# A helical minibinder against an ArsR-type helix-turn-helix protein

The target, an HTH arsR-type domain-containing protein: MEEKLKFIQKSELLKALAHPTRLCIVKDLMEKESNVTNIQECLDLPQSTVSQHLFKLKAAGIIKGERKGLEISYQVINDDIRKIIKILFP

The starting design, an 89-residue minibinder: SLKEELEEIAEEYIKEFARKQAQYKRKMKKADEEDAESVFLNHREFVDRLTNDFARKYYNFVDEAEDEEEEDELEDVNVEFFDKLDDFL

Co-folded model of the target and the binder:
Amino acid sequence: MEEKLKFIQKSELLKALAHPTRLCIVKDLMEKESNVTNIQECLDLPQSTVSQHLFKLKAAGIIKGERKGLEISYQVINDDIRKIIKILFP
Amino acid sequence: SLKEELEEIAEEYIKEFARKQAQYKRKMKKADEEDAESVFLNHREFVDRLTNDFARKYYNFVDEAEDEEEEDELEDVNVEFFDKLDDFL
């Protein structure tokens, strides 16, 4: 894979994180896995808004969802993002 | 109804997303050095446009809603839209 492509992919990854709501979601998920309901309640946001942000994070490869019963549990799966979050919120 | 109208739009967008996502996966598998950059960026731009455009339509429908029940129905359609898109990632 071309070196230039690597810079583009990393840039797009950072752009996906560059939103206050998405940054907050990822930081919270670093502390524990969580579901949509808990995220919605913690952020005091409409479910539709949370769903949009979660999709953007999933599409960028930052988080992954896993169905557990009636809920979907989310966790951070990108190691670079984990490191970035630890730097920004020690 | 507003719900049925938004559902029809969502179904159209989901079909287009599924088609573009499959096309993207094929193009990236075959991409050489000179193609991969544009394929990746064009697809990211498409995904952003599609999801932002649907979100805008959703909020326009909510503005037209007559009561809370209709707003709740529209919200369910919007949530389901993003859940269904996830199936194709």

The site has two parts. On the target's N-terminal helix, Leu5, Ile8 and their polar neighbours face the binder's second helix. A later target helix runs from Gln47 and Ser48 through Phe55 to Lys58 and Ala59, and meets side chains from all three binder helices. All structures and binding effects here are computed, not measured, and may be mistaken.

Each mutant is built on the working design, the best so far, and compared with it.

## Target Phe55 and the N-terminal helix

The first mutation, L85V, shortens a leucine in the binder's third helix that rests on target Phe55. It is predicted to be harmful, and the mutant has no reliable docking position. Valine probably cannot reach the ring as leucine does, and its branching suits a helix less well.

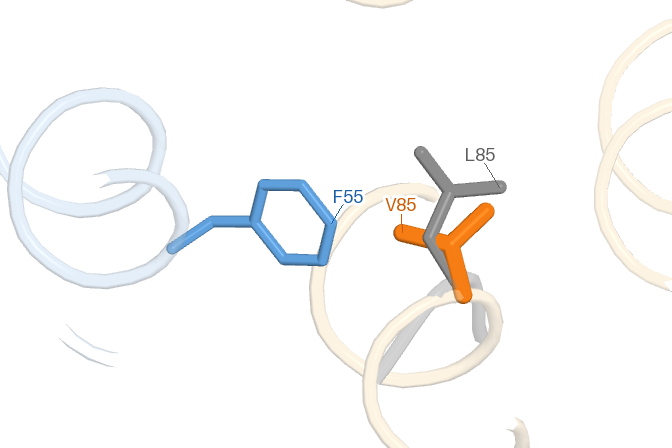
L85V beside target Phe55, with the old side chain gray, the new one orange and target residues blue. Each close-up shows one of several predicted models, with close polar atoms joined by dashes; a bond that most other predictions lack is treated as absent in the text.

A55Q and F82Q come together. Binder Ala55 only grazes target Gln52, while Phe82 lies against target Gln52 and Phe55. The modelled interaction gets much weaker, with no trustworthy pose. Losing an aromatic ring beside Phe55 is a plausible cause, though the larger residue at 55 may contribute.

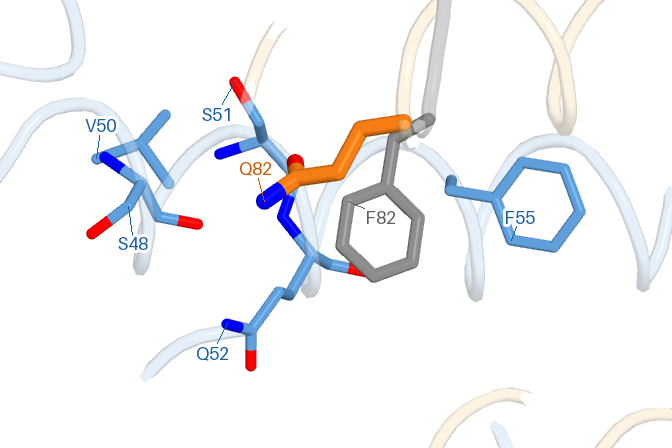
F82Q laid onto the earlier pose, near target Ser51, Gln52 and Phe55.

F40W enlarges the second-helix ring that covers target Ile8, Gln9 and Glu12. This is expected to hurt, and the binder's placement becomes uncertain. The space along this helix may be too tight for an indole.

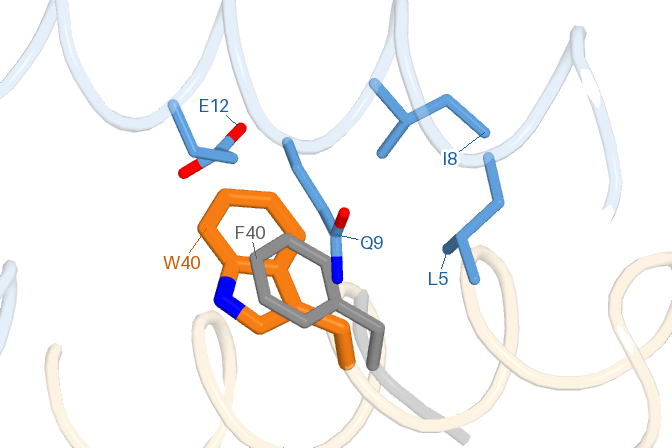
F40W superposed on the earlier pose, with target Leu5, Ile8, Gln9 and Glu12.

E33W and E37F replace two binder glutamates with aromatics. Glu33, in a loop, sits against the like-charged target Glu2, and Glu37 lies along target Lys4, Leu5 and Ile8. The pair is predicted to be harmful and gives no convincing complex. Any relief of repulsion is perhaps outweighed by bulk, or by losing the acid near Lys4.

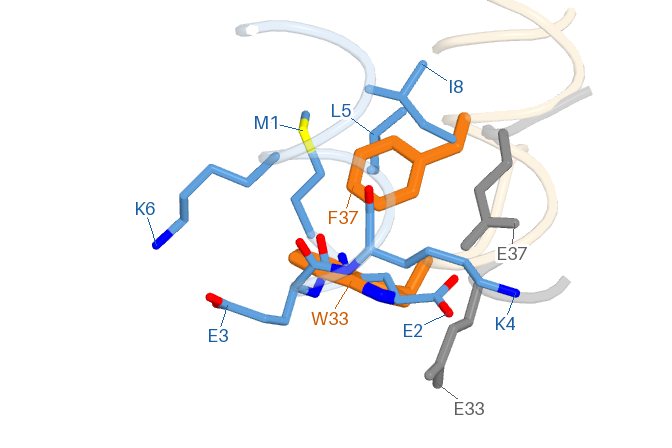
E37F and E33W on the earlier pose, beside target Glu2, Lys4, Leu5 and Ile8.

The next mutant combines E33D, Y58W, F82M and L85S. Binder Glu33 touches target Glu2, Tyr58 touches target Ser48, and Phe82 and Leu85 share target Phe55. The modelled interaction gets weaker, and the docking is unresolved. Thinner hydrophobic cover over Phe55 could explain this, but the four effects cannot be separated.

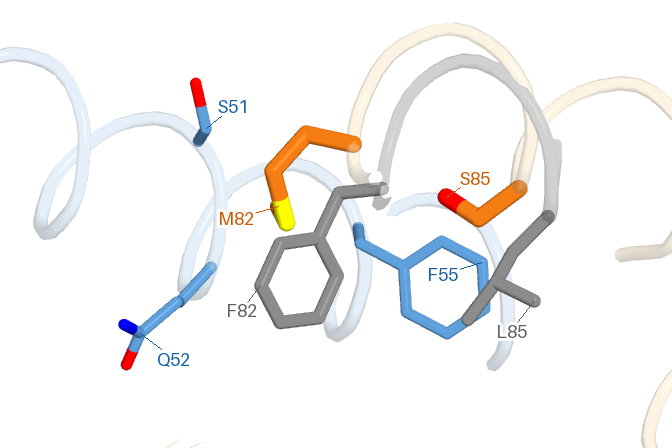
F82M and L85S overlaid on the earlier pose, with target Ser51, Gln52 and Phe55.

## The third helix, between target Lys58 and Ser48

L41M alters a binder leucine touching target Ile8 and Glu12, and D86M replaces an aspartate that forms a salt bridge with target Lys58. Together they are predicted to be helpful, and this mutant becomes the working design. Met41 keeps the leucine's contacts. Met86 packs against Phe55 and Lys58, with a backbone hydrogen bond to the lysine. Binder Val47 also reaches Phe55, while Asn52 loses its hydrogen bond to target Lys56. Burying more of Phe55 may be worth more than an exposed salt bridge, though neither mutation is tested alone.

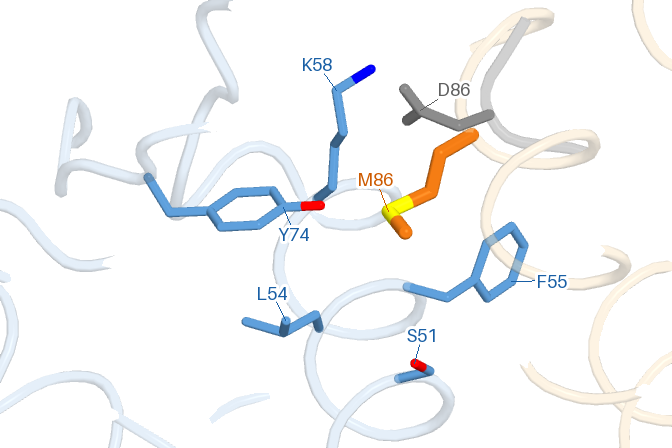
D86M among target Leu54, Phe55, Lys58 and Tyr74.

F40A, Y58V, F82Y and L85F follow. Binder Phe40 now spans target Leu5, Ile8, Gln9 and Glu12, Tyr58 meets target Ser48, Phe82 covers target Ser51, Gln52 and Phe55, and Leu85 adjoins that same ring. The set is expected to hurt badly, and no dependable pose emerges. Alanine would leave the N-terminal helix largely uncovered, though any of the others may add to the loss.

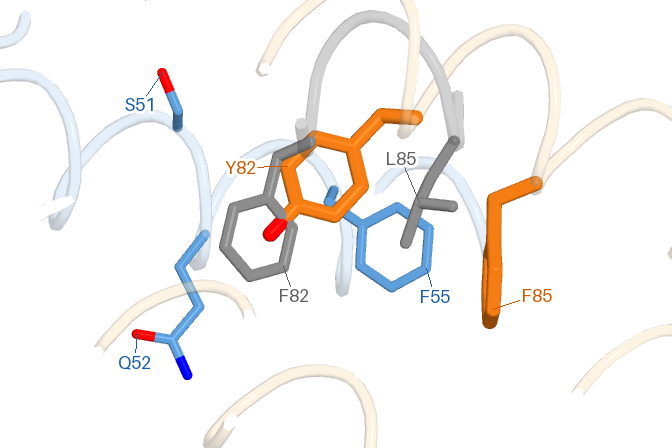
F82Y and L85F near target Ser51, Gln52 and Phe55.

Next come E33K, R44V, E75D and D87E. Binder Glu33 is still beside target Glu2, and Arg44 brushes target Glu12 and Ala59. Glu75 hydrogen-bonds to the backbone of target Gln47 and Ser48, while Asp87 has no lasting contact. The modelled interaction gets stronger, and all four are carried forward.

Lys33 has no steady partner but removes the like-charge pairing, Val44 packs on Glu12, and Glu87 skims target Arg67. Asp75 bonds to the backbone and side chain of Ser48, which binder Asn78 now hydrogen-bonds too. Binder Met41 loses contact with Glu12, and Tyr58 eases off Ser48. A short acid suits the exposed backbone amides at the start of a helix, so this may share the credit with the reduced repulsion.

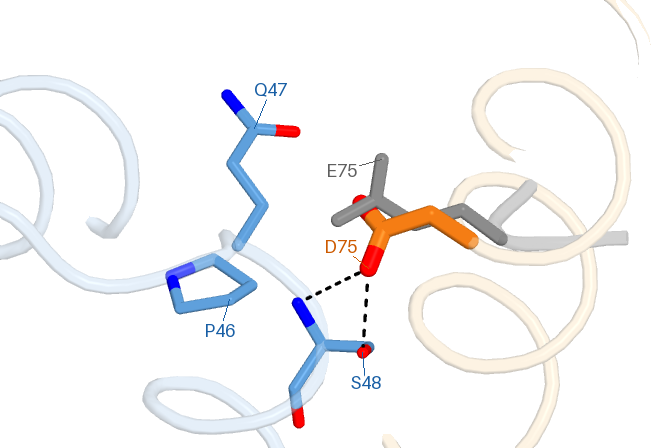
E75D beside target Pro46, Gln47 and Ser48.

V44T, D75N, V79Y and E87D act on the new working design, where Val44 touches target Glu12, Asp75 bonds to target Ser48, Val79 rests on target Gln47 and Ser48, and Glu87 grazes target Arg67. The combination is predicted to be harmful. Thr44 and Asp87 keep similar contacts, and Tyr79 extends to target Ser51. Asn75, however, loses the backbone bond, and binder Asp48 comes close to the like-charged Glu12. Those changes, or crowding by the tyrosine, may account for it.

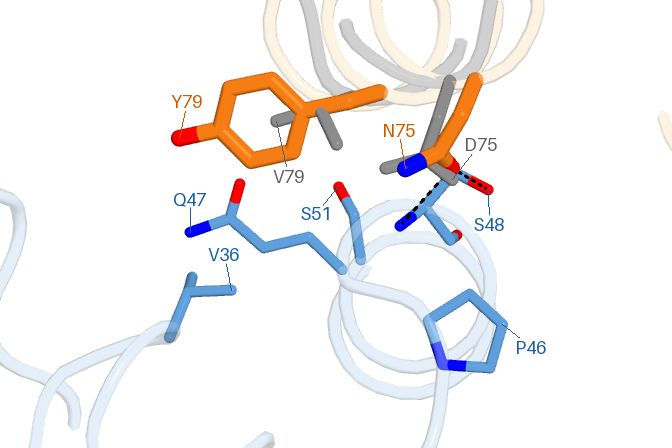
V79Y and D75N near target Gln47, Ser48 and Ser51.

F17M, F40L, M86H and L89M all alter hydrophobic contacts. Binder Phe40 lies on the target's N-terminal helix, while Phe17, Met86 and Leu89 surround target Phe55, with Met86 also reaching Leu54 and Lys58, and Leu89 reaching Lys58 and Ala59. The modelled interaction gets far weaker, and the binder finds no clear position. Disturbing both patches at once is probably too much.

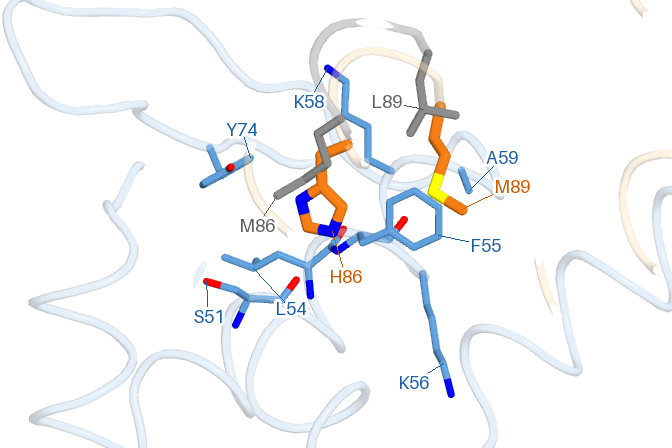
M86H and L89M placed on the earlier pose, with target Leu54, Phe55, Lys58 and Ala59.

E37Q and D75L remove the binder acids beside target Lys4 and Ser48. They are expected to hurt severely, and the predicted pose is unreliable. Leucine cannot make the aspartate's hydrogen bonds, and glutamine gives up any charge attraction to Lys4. Either could matter.

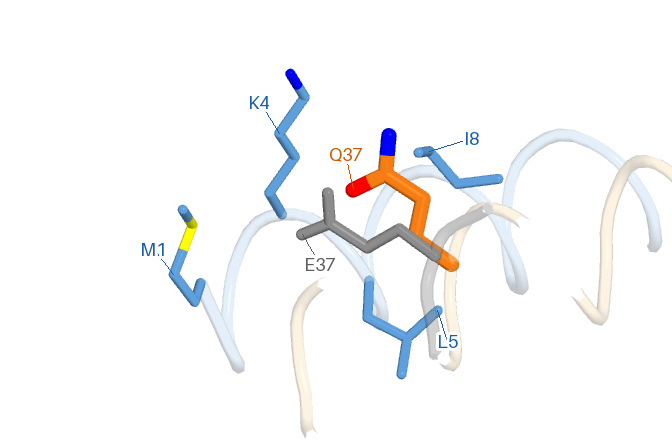
E37Q alongside target Met1, Lys4, Leu5 and Ile8.

M86Y, on its own, replaces the methionine lying against target Leu54, Phe55 and Lys58. It is predicted to be very harmful. Tyr86 retains only the packing on Lys58, without the backbone bond, and binder Asn78 loses its bond to target Ser48. The rigid ring apparently cannot settle where the flexible methionine does, and may displace the third helix.

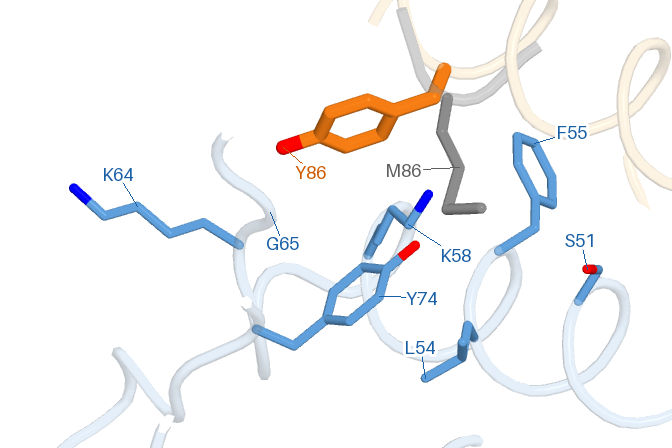
M86Y with target Leu54, Phe55, Lys58 and Tyr74.

## The rim and the surroundings of target Ser48

E45A changes a second-helix residue with no persistent target contact. It is predicted to be harmless but no improvement, so the working design keeps Glu45. The alanine makes no steady contact either, although binder Lys33 now touches target Met1. This position seems to lie outside the interface.

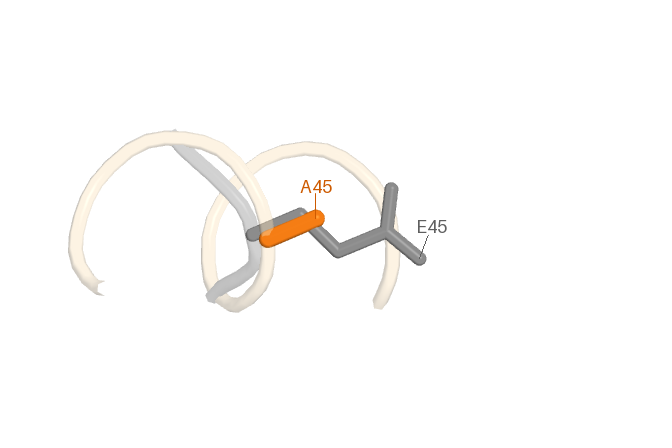
E45A, with no target residue close enough to draw.

E37Q, F40Y, F82Y and L85Q add polarity to both patches, where binder Glu37 and Phe40 meet the target's N-terminal helix and Phe82 and Leu85 meet target Phe55. The modelled interaction gets much weaker, leaving the docking in doubt. Burying polar groups without partners is a likely cost, but no single mutation can be blamed.

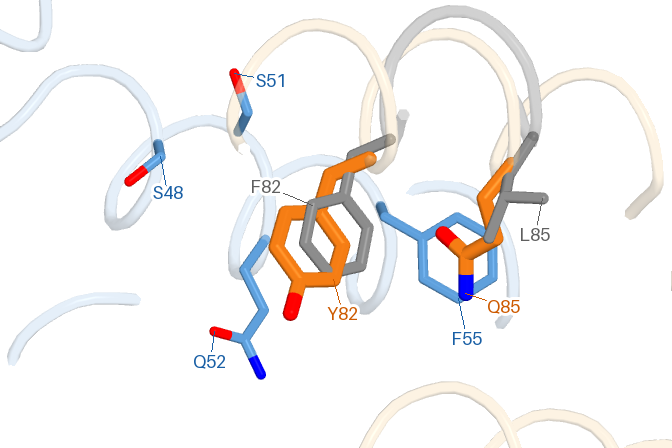
F82Y and L85Q mapped onto the earlier pose, near target Gln52 and Phe55.

Y58R and D75E both border target Ser48, which binder Tyr58 just brushes and Asp75 hydrogen-bonds. The pair is expected to hurt a great deal. Arg58 makes no stable contact, yet Glu75 keeps the bonds to Ser48 and packs against it, so the contacts do not explain the size of the loss. Tyr58 might be supporting the binder's own fold.

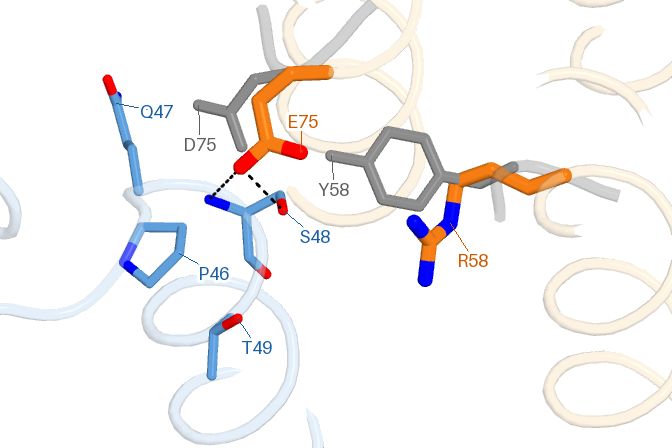
D75E and Y58R near target Gln47, Ser48 and Thr49.

Another mutant carries N60E, D75E, F82Y and M86S. Binder Asn60 has no regular contact, Asp75 holds target Ser48, and Phe82 and Met86 flank target Phe55. The modelled interaction is essentially unchanged, and the working design stays as it is.

Glu60 remains out of contact, Glu75 bonds to the backbone of target Gln47 and Ser48, and Tyr82 keeps the phenylalanine's contacts. Ser86 trades packing for a hydrogen bond to target Lys58. Binder Met41 regains target Glu12, while Asn78 loses its bond to Ser48. Barring compensation, Glu75 and Tyr82 look tolerable, which shifts suspicion to their companions in earlier mutants.

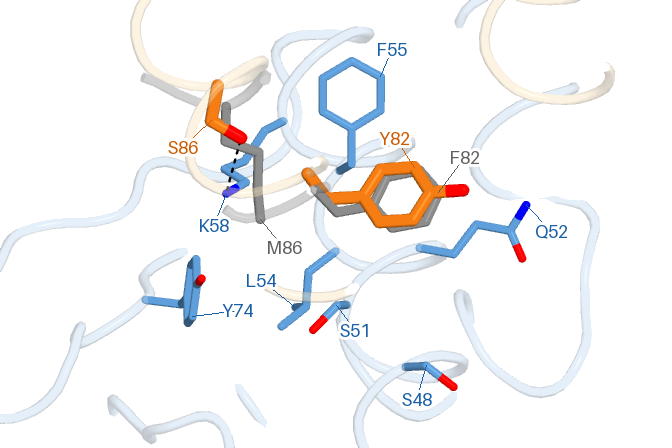
F82Y and M86S with target Ser51, Gln52, Phe55 and Lys58.

V79A trims the binder valine resting on target Gln47 and Ser48. It is predicted to be helpful and joins the working design. Ala79 keeps those contacts, and binder Asp83 gains a hydrogen bond to target Ser51. A smaller, helix-favouring residue probably lets the third helix sit closer, consistent with the poorer showing of the Tyr79 mutant.

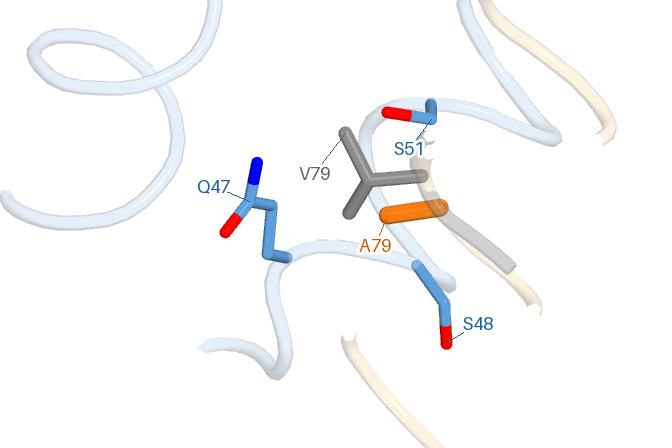
V79A against target Gln47, Ser48 and Ser51.

V44L and Y58M change binder residues that pack on target Glu12 and graze target Ser48, respectively. The modelled interaction gets weaker. Leu44 still touches Glu12, and Met58 has no steady contact. Such small shifts explain little, though this is another setback involving the loss of Tyr58.

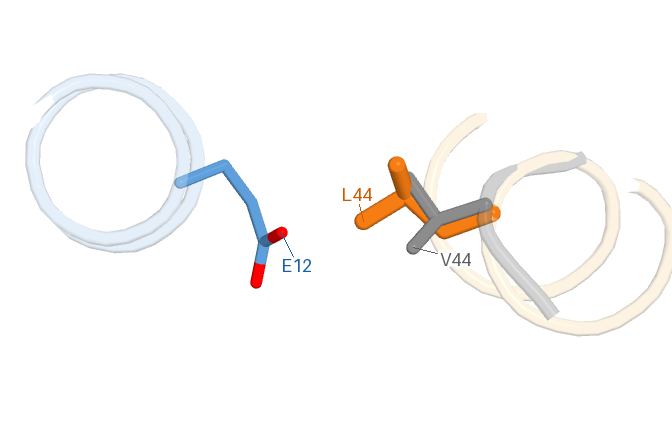
V44L next to target Glu12.

E37D shortens the binder glutamate lying on target Lys4 and Ile8, and D75Q replaces the aspartate bonded to target Ser48. The pair is predicted to be strongly harmful, with no credible bound arrangement. Asp37 keeps the charge but may lack the reach, while Gln75 loses the charge that suits the start of the target helix.

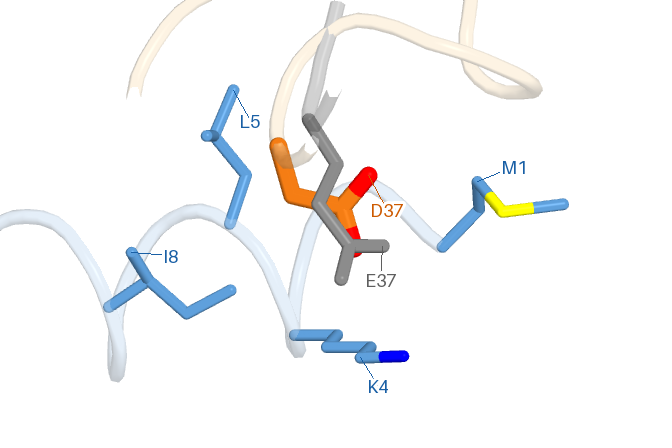
E37D beside target Met1, Lys4, Leu5 and Ile8.

## What the target asks of a binder

The best design is the V79A mutant, which also carries E33K, L41M, R44V, E75D, D86M and D87E. Its predicted binding is far better than the starting design's, and its interface is modelled with confidence. Here Lys33 forms a salt bridge with target Glu2, and Met86 also reaches target Tyr74.

Its sequence: SLKEELEEIAEEYIKEFARKQAQYKRKMKKADKEDAESVFMNHVEFVDRLTNDFARKYYNFVDEAEDEEEEDELDDVNAEFFDKLMEFL

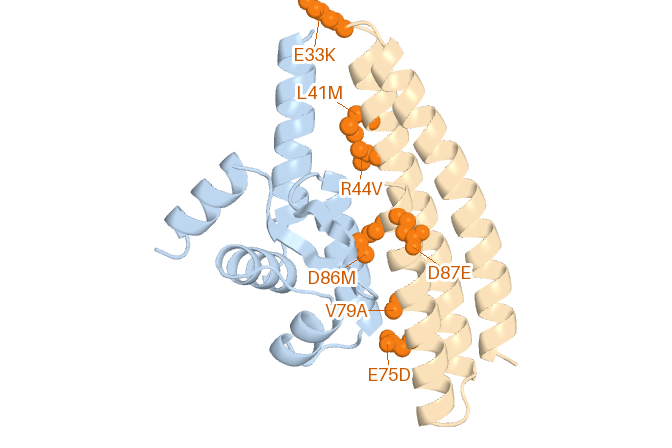
The final complex, with the target pale blue, the binder pale orange and side chains that differ from the start as orange spheres.

The predictions favor a close hydrophobic collar around target Phe55, made of binder Phe17, Val47, Thr51, Phe82, Leu85, Met86 and Leu89. They prefer leucine to valine at 85 and an aromatic ring at 82. At 86 they favor methionine, with serine tolerated in one combination and tyrosine very costly.

On the target's N-terminal helix, they favor binder Phe40 across Leu5 and Ile8, with Met41 and Val44 alongside, Glu37 along Lys4, and lysine at 33 facing Glu2. Tryptophan at 40 is disfavored.

Around target Ser48 and Ser51, they favor an acid at binder position 75, hydrogen bonds from Asn78 and Asp83, and a small residue at 79. Every mutant that replaces Glu37 or Tyr58, or removes the charge at 75, is predicted to bind less well, although always alongside other mutations. The main things to avoid appear to be extra bulk in these snug contacts and stripping the hydrophobic cover from target Phe55 or Ile8.